Student: What is the starting design, and how does it sit on its target?

Tutor: It is a nanobody against a sugar ABC transporter ATPase from Burkholderiaceae, possibly just one domain of it. Every structure and binding effect here is computed, and none is measured.

Student: These are the sequences, numbered sequentially along each chain rather than by an antibody scheme.

Target: MKRFLLLLPAALLAACGSAPSSDSAASGSAPMIYVSSARPAHAIANCLDSRLSGTEQSQHNGVTDITVGSRSYFVTLTPSGGGSVVKVVRGTGSEPAEEAMRFAIARCVI

Starting nanobody: QVQLVESGGGSVQPGESLRLSCQASGRISDFAVMAWYRQAPGKQRELVARIYSDGETDYGDSAWGRFTISRDNTRNTVYLQMTSLNVEDTAVYYCNGFTLGDSEEYPGEDYWGRGTQVTVSS

The predicted pose of the binder on its target:
């Protein structure tokens, strides 16, 4: 399985400015939520931690990452204009249910 | 494109009741949150009530105890039942819907109706 080695020089350089669909490739699915909030990232993160079980948070380069459940959802909070951009990608776990995740996000971004 | 259309506004006397309706048009869309806001002349727009898709509600201070928000998901319609109206409730009432989005191309957005006038006067 070596055929992907030779695609790097030219074709992949056309996408070298940003990782091609790495968000989807990393999780195996497209984002399920993408929304801007006027709330700062720490307020959203605290709200999600209080409403969801099994959260783990980390921060690097000003971005807050939250893993929900046993790798069921991956949340990224990116500061933007005094507020935050909230992105959620599905993981491999099954809990909480997607609808419960949507409720938690909606309550925490408003 | 989704549109929100308010109805049920009008002129009433103090102590009377009104029910406002807001119906989404177009294709079925899942609003994560629907709300009523109001704006009186010379004042800033203020929250009246919110309802989340799981049925939880929030009320602004001016609505506490007198107004009830409800949602009919099968009709994509939200209601505001207003009771014990007084002159301070005179305002344009706006329906608002909020989506979570699913991409940079289709992000979460606020949608606003054009408003319906409520006038309370004796």
């Amino acid at each position: 399985m070596k055929r992907f080695l030779l695609l790097l020089p030219a074709a992949l350089l056309a996408a070298c400015g940003s990782a091609p669909s790495s968000d989807s490739a990393a999780s195996g699915s497209a984002p399920m939520i993408y929304v801007s909030s006027a709330r700062p990232a720490h307020a959203i993160a605290n709200c999600l931690d209080s409403r969801l079980s099994g959260t783990e948070q980390s921060q690097h380069n000003g971005v807050t990452d939250i893993t929900v459940g046993s790798r069921s959802y991956f949340v990224t909070l990116t500061p933007s204009g005094g507020g935050s951009v909230v992105k959620v990608v599905r993981g491999t776990g099954s809990e909480p249910a997607e609808e419960a995740m949507r409720f938690a996000i909606a309550r925490c971004v408003i | 494109q989704v549109q929100l259309v308010e109805s049920g506004g009008g002129s009433v006397q103090p102590g009377e009741s009104l029910r406002l309706s807001c119906q989404a048009s177009g294709r079925i869309s899942d609003f994560a949150v629907m709300a009523w806001y109001r704006q009186a002349p010379g004042k800033q727009r203020e929250l009246v009530a919110r309802i989340y898709s799981d049925g939880e509600t929030d009320y602004g201070d001016s609505a506490w105890g007198r107004f009830t928000i409800s949602r009919d998901n099968t009709r994509n319609t939200v209601y505001l039942q207003m009771t014990s109206l007084n002159v301070e409730d005179t305002a344009v009432y706006y329906c608002n819907g909020f989506t979570l989005g699913d991409s940079e191309e289709y992000p979460g957005e606020d949608y606003w109706g054009r408003g319906t006038q409520v006038t309370v006067s004796s």

Which parts meet?

Tutor: The binder's CDR3 lies along a target strand, where Leu100, Gly101 and Gly108 make backbone hydrogen bonds with target Tyr34. Binder Glu104 and Pro107 rest against that tyrosine, and Glu104 hydrogen-bonds to it. Binder Phe98 and Leu100 bridge the strand and a neighbouring helix. CDR2 covers that helix around target Phe103, Ala106 and Arg107, with binder Glu56 forming a salt bridge to the arginine. Binder Val33 and Arg50 meet target Ile110.

Student: What happens with binder Gly101 to Ala?

Tutor: The modelled interaction gets much weaker. Glycine bonds to the backbone of target Tyr34, whereas the alanine variant has no reliable placement. Even a methyl group may crowd this spot or disfavour the backbone shape. The starting sequence remains the working design, our best so far.

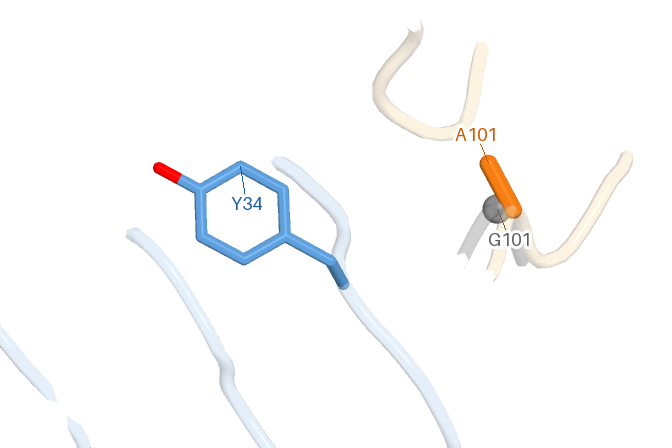
Binder Gly101 to Ala beside target Tyr34, with old side chains gray, new ones orange and target residues blue. In every panel, a dashed line is a polar contact in that particular model; some don't hold up in repeat predictions, and the text doesn't count them.

Student: And binder Tyr52 to Phe?

Tutor: Computed binding is essentially unchanged. Either ring lies against target Ala106 and Arg107, so the hydroxyl seems dispensable. Binder Glu56 gains a salt bridge to target Arg51 without evident benefit, and Tyr52 stays.

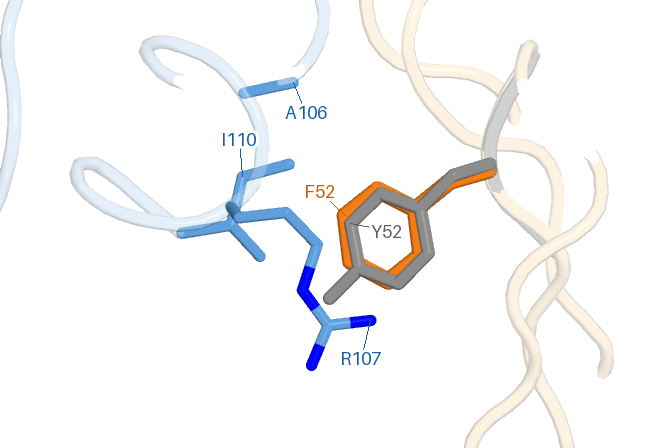
Binder Tyr52 to Phe, with target Ala106, Arg107 and Ile110.

Student: What about binder Arg50 to Tyr?

Tutor: The modelled interaction holds about level. Both residues touch target Ile110, which suggests that arginine offers its hydrocarbon stem here and its charge matters little. The mutation is not kept.

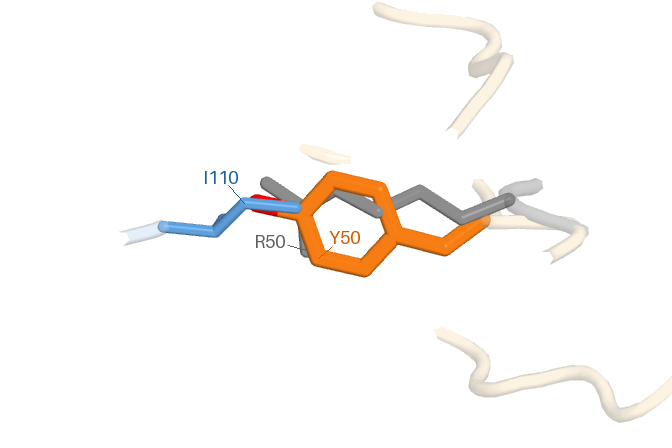
Binder Arg50 to Tyr next to target Ile110.

Student: How does binder Pro107 to Ser fare?

Tutor: Computed binding goes down. Serine still touches target Tyr34, so the contacts alone don't explain it. Proline may offer a better nonpolar surface or stiffen the loop, and it stays.

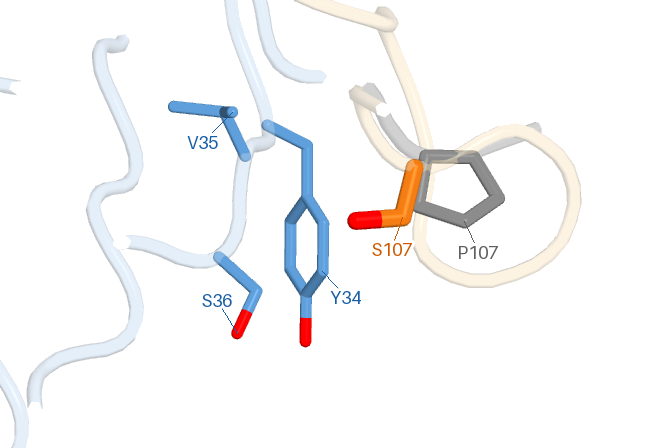
Binder Pro107 to Ser, with target Tyr34, Val35 and Ser36.

Student: Suppose the binder takes Arg50 to Lys, Phe98 to Ile and Leu100 to Val.

Tutor: The modelled interaction gets far weaker. Lys50 only grazes target Ile110. Ile98 keeps that contact but loses target Val35 and Val109. Val100 touches target Ile33 and Val35, giving up the helix and the backbone bond, and binder Glu104 loses its hydrogen bond too. Shorter side chains probably reach less well, though no one mutation can be blamed.

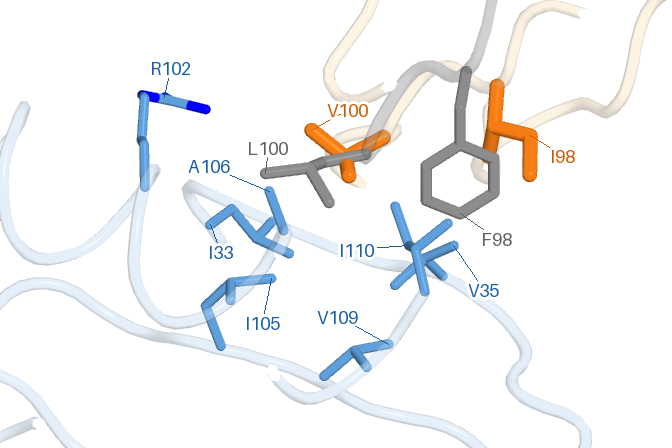
Binder Leu100 to Val and Phe98 to Ile amid target Ile33, Val35, Arg102, Ile105, Ala106, Val109 and Ile110.

Student: What of Ser53 to Arg, Gly101 to Pro and Asp102 to Phe in the binder?

Tutor: Computed binding drops sharply, and no dependable pose emerges. The original serine and aspartate only brush the target, while Gly101 bonds to target Tyr34. Proline lacks a backbone NH and restricts the chain, making it a suspect after the alanine result, but the three effects are inseparable.

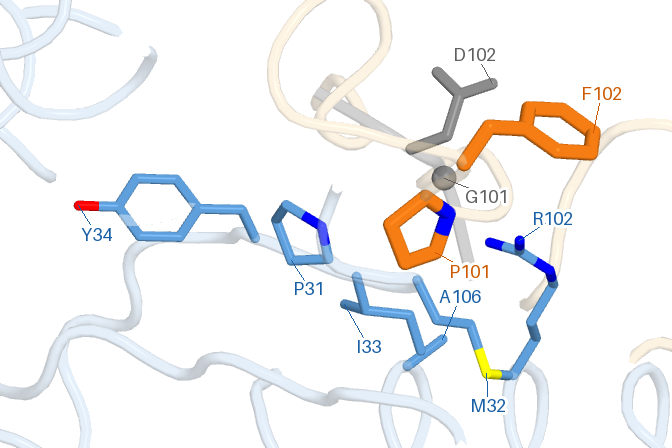
Binder Gly101 to Pro and Asp102 to Phe, with target Pro31 to Tyr34, Arg102 and Ala106.

Student: And binder Gly108 to Thr?

Tutor: The modelled interaction becomes much weaker. This glycine also bonds to the backbone of target Tyr34, and with threonine the complex cannot be placed with confidence. A branched side chain may not fit so close to the strand.

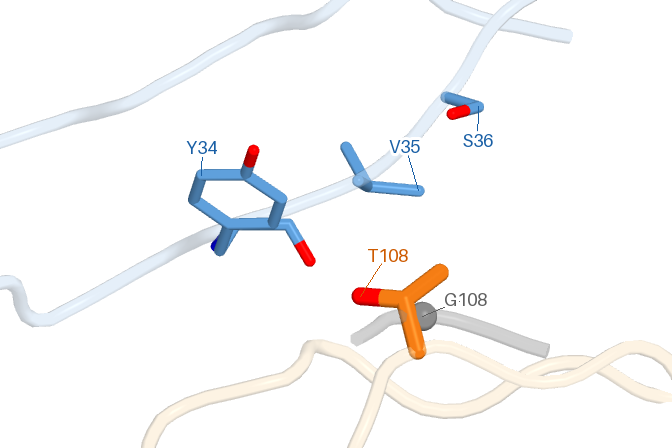
Binder Gly108 to Thr, overlaid on the earlier pose beside target Tyr34, Val35 and Ser36.

Student: How about binder Val33 to Phe, Asp54 to Gln and Ser103 to Leu?

Tutor: Computed binding goes far down, leaving the pose uncertain. Originally these positions touch target Ile110, Phe103 and, faintly, Tyr34, respectively. All three replacements are larger, so crowding is plausible, but we cannot say where.

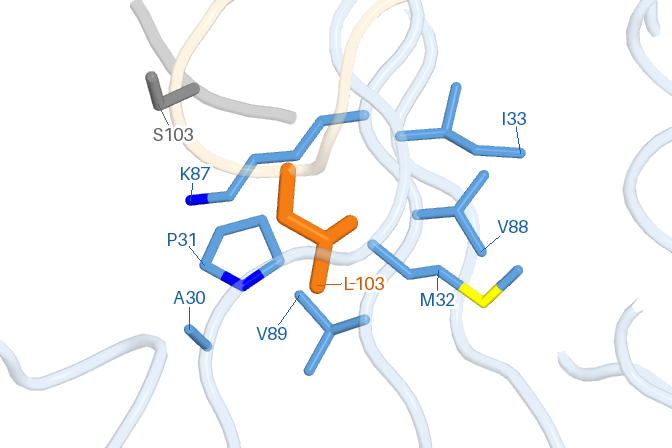
Binder Ser103 to Leu, overlaid on the earlier pose near target Ala30 to Ile33 and Lys87 to Val89.

Student: What follows from binder Thr99 to Leu, Glu104 to Pro and Pro107 to Gly?

Tutor: A much weaker modelled interaction. Position 99 loses its light touch on target Val35. Pro104 meets target Tyr34 without the hydrogen bond, and Gly107 only skims the strand. Binder Leu100 loses its backbone bond and its contacts with target Arg102 and Ala106. The loop seems to sit differently, and a new bridge from binder Glu56 to target Arg51 does not compensate.

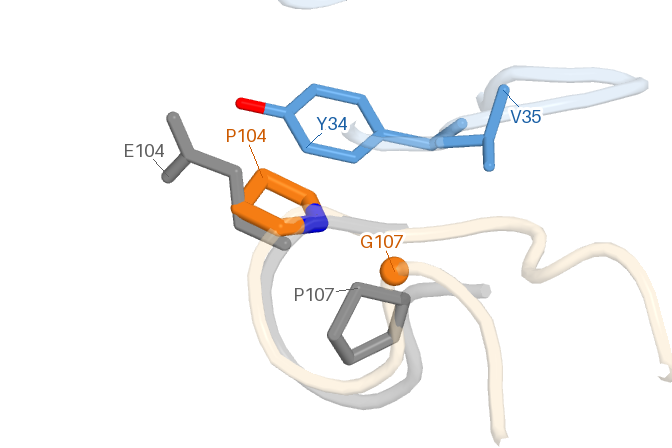
Binder Glu104 to Pro and Pro107 to Gly, with target Tyr34 and Val35.

Student: And binder Arg50 to Pro with Asp102 to Thr?

Tutor: Computed binding hardly moves. Pro50 still meets target Ile110, now joined by binder Tyr52, and Thr102 skims the strand much as aspartate does. Binder Leu100 loses its backbone bond and target Ala106, so those losses can apparently be tolerated or offset. Neither mutation is kept.

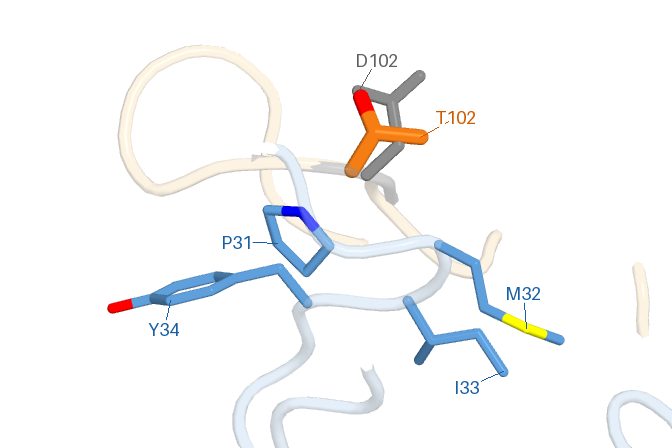
Binder Asp102 to Thr alongside target Pro31, Met32, Ile33 and Tyr34.

Student: What about binder Thr99 to Leu with Asp102 to Pro?

Tutor: The modelled interaction weakens greatly. Leu99 has no lasting target contact, and Pro102 keeps the same faint ones as aspartate. However, binder Leu100 and Glu104 both lose their hydrogen bonds to target Tyr34. Either mutation might be distorting the loop.

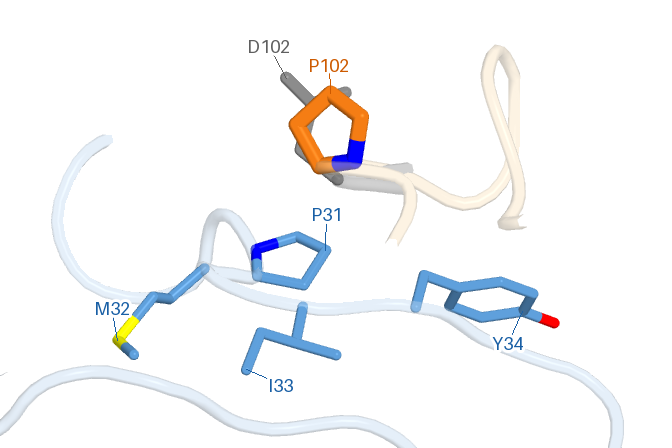
Binder Asp102 to Pro alongside target Pro31, Met32, Ile33 and Tyr34.

Student: How does binder Gly108 to Pro do?

Tutor: Computed binding falls steeply. The glycine's backbone bond to target Tyr34 gives way to an unresolved pose. Together with the threonine result, this suggests a need for glycine's small size or conformational freedom.

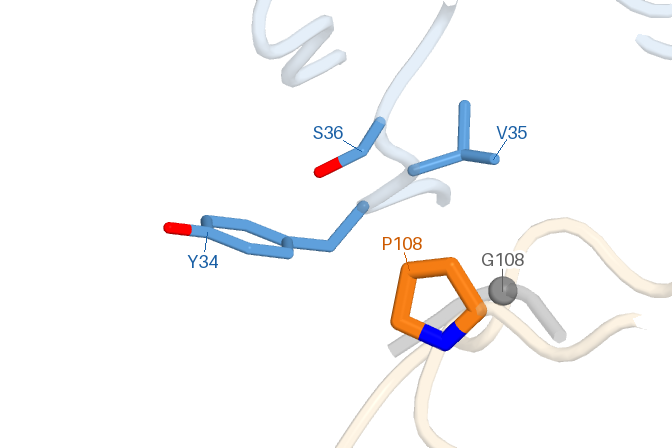
Binder Gly108 to Pro, overlaid on the earlier pose beside target Tyr34, Val35 and Ser36.

Student: And binder Val33 to Ala?

Tutor: The modelled interaction gets stronger, and this variant becomes the working design. Valine presses against target Ile110, while alanine only brushes it, so the extra room may let the surfaces settle together. Binder Glu56 gains the bridge to target Arg51, but that also appears in variants that don't improve.

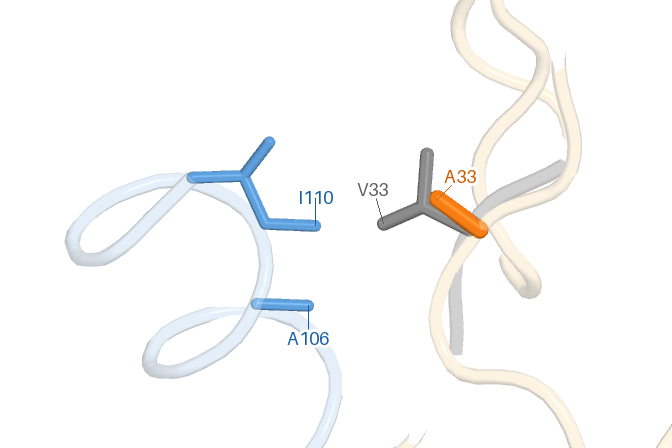
Binder Val33 to Ala, with target Ala106 and Ile110.

Student: On that background, what does binder Asp110 to Ile do?

Tutor: Computed binding goes down. Neither residue touches the target consistently, although the bridge from binder Glu56 to target Arg51 disappears. The contacts offer no clear cause, and the working design keeps its aspartate.

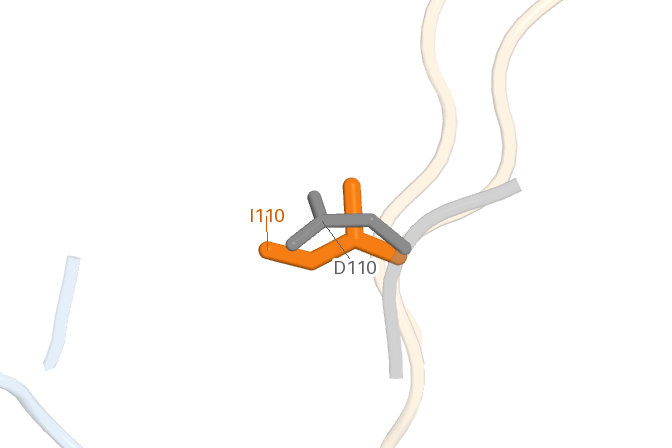
Binder Asp110 to Ile, with no target residue near enough to draw.

Student: What if binder Ala33 goes back to Val, along with Glu104 to Pro?

Tutor: The modelled interaction gets much weaker. Valine again presses on target Ile110, and the bridge to target Arg51 is lost. Proline touches target Tyr34 but cannot supply glutamate's hydrogen bond. Undoing a helpful mutation presumably costs something, and proline may add to that by constraining the loop.

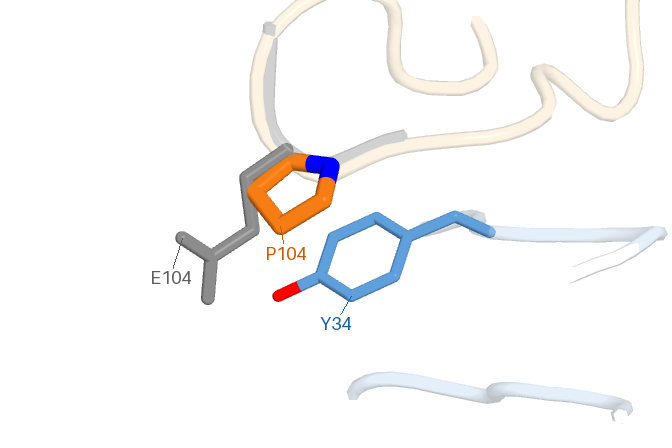
Binder Glu104 to Pro beside target Tyr34.

Student: And binder Asp102 to His, Glu104 to Ile and Gly108 to Phe?

Tutor: Computed binding goes down a long way, and the nanobody adopts a different pose. His102 leaves the strand to hydrogen-bond with target Glu99 and touch Arg102. Ile104 only grazes the strand, and Phe108 meets target Val35 instead of bonding to Tyr34. These new contacts seem a poor substitute for the original arrangement.

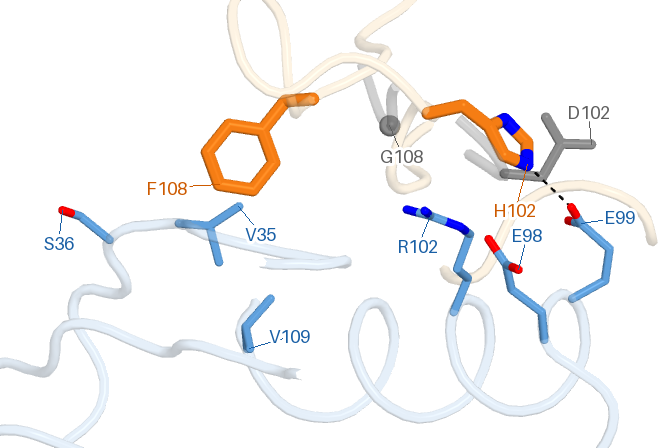
Binder Asp102 to His and Gly108 to Phe, with the old binder overlaid on the new pose near target Val35, Ser36, Glu98, Glu99, Arg102 and Val109.

Student: What happens with binder Asp54 to Ile and Thr99 to Val?

Tutor: Computed binding goes up, and both mutations enter the working design. Ile54 keeps target Phe103 and adds target Glu99, while binder Tyr52 and Glu56 also reach Phe103. Val99 makes no lasting contact, and binder Leu100 loses target Ile105. A nonpolar side chain plausibly suits an aromatic ring and a nearby acid better than aspartate does, though valine could help by shaping the loop.

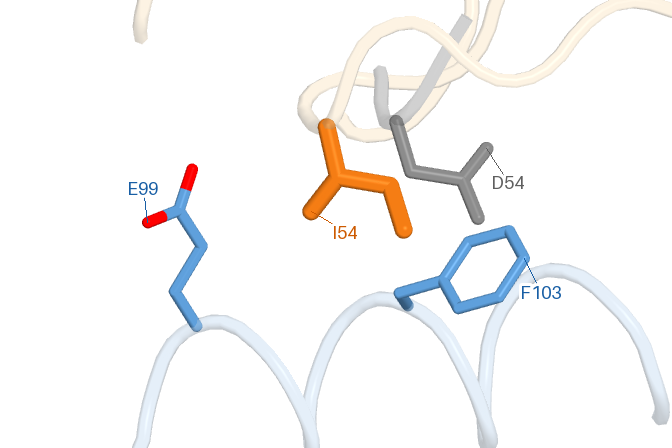
Binder Asp54 to Ile, with target Glu99 and Phe103.

Student: And binder Thr57 to Ile, Phe98 to Leu and Asp110 to Ile?

Tutor: The modelled interaction gets stronger, and all three are carried forward. Position 57 stays clear of the target. Leu98 trades target Val35 for Ala106 while keeping Val109 and Ile110, and binder Leu100 makes the opposite trade. Binder Gly108 adds a backbone bond to target Ser36. Binder Ile110 now meets target Ile110, a contact absent when that mutation alone lowers computed binding. Its neighbours may have repacked to admit it, but the gain belongs to the group.

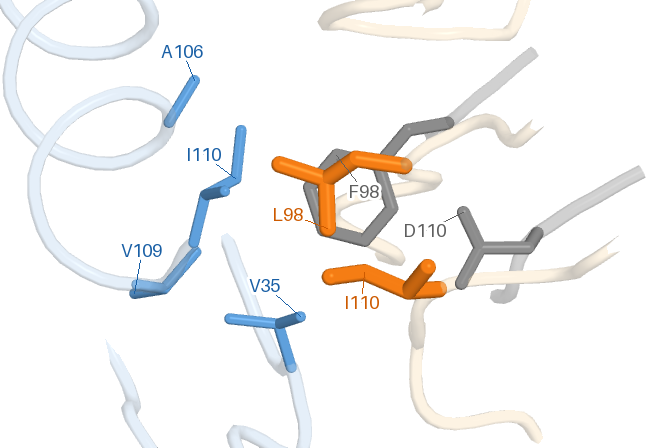
Binder Phe98 to Leu and Asp110 to Ile, with target Val35, Ala106, Val109 and Ile110.

Student: Which design is best overall?

Tutor: That one, carrying Ala33, Ile54, Ile57, Leu98, Val99 and Ile110. Its computed binding is far above the starting design's, and its interface is confidently predicted. Binder Asp58 now supplies the salt bridge to target Arg107, and binder Glu104 touches target Tyr34 without a hydrogen bond.

Final nanobody: QVQLVESGGGSVQPGESLRLSCQASGRISDFAAMAWYRQAPGKQRELVARIYSIGEIDYGDSAWGRFTISRDNTRNTVYLQMTSLNVEDTAVYYCNGLVLGDSEEYPGEIYWGRGTQVTVSS

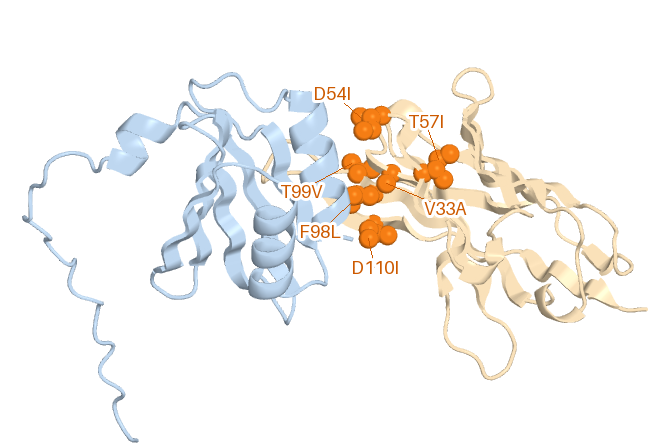
The whole final complex, with the target pale blue, the binder pale orange and side chains that differ from the start as orange spheres.

Student: So what does this target want from a binder?

Tutor: The predictions favor a CDR3 that pairs its backbone with target Tyr34 and Ser36, with glycine at binder positions 101 and 108, and Pro107 and Glu104 against the tyrosine. They also favor nonpolar cover for target Ile33, Val35, Ala106, Val109 and Ile110, provided here by binder Leu98, Leu100 and Ile110. The last is supported only in combination.

Over the helix, they favor an aromatic ring at binder position 52, with Ile54 against target Phe103 and an acidic partner for target Arg107. Binder position 33 does better small, while position 50 seems tolerant.

They argue against replacing either glycine or Pro107, and against Asp110 to Ile alone. Be wary also of shortening Leu100, of leucine at binder position 99 and of proline at 102 or 104, although those appear only alongside other mutations.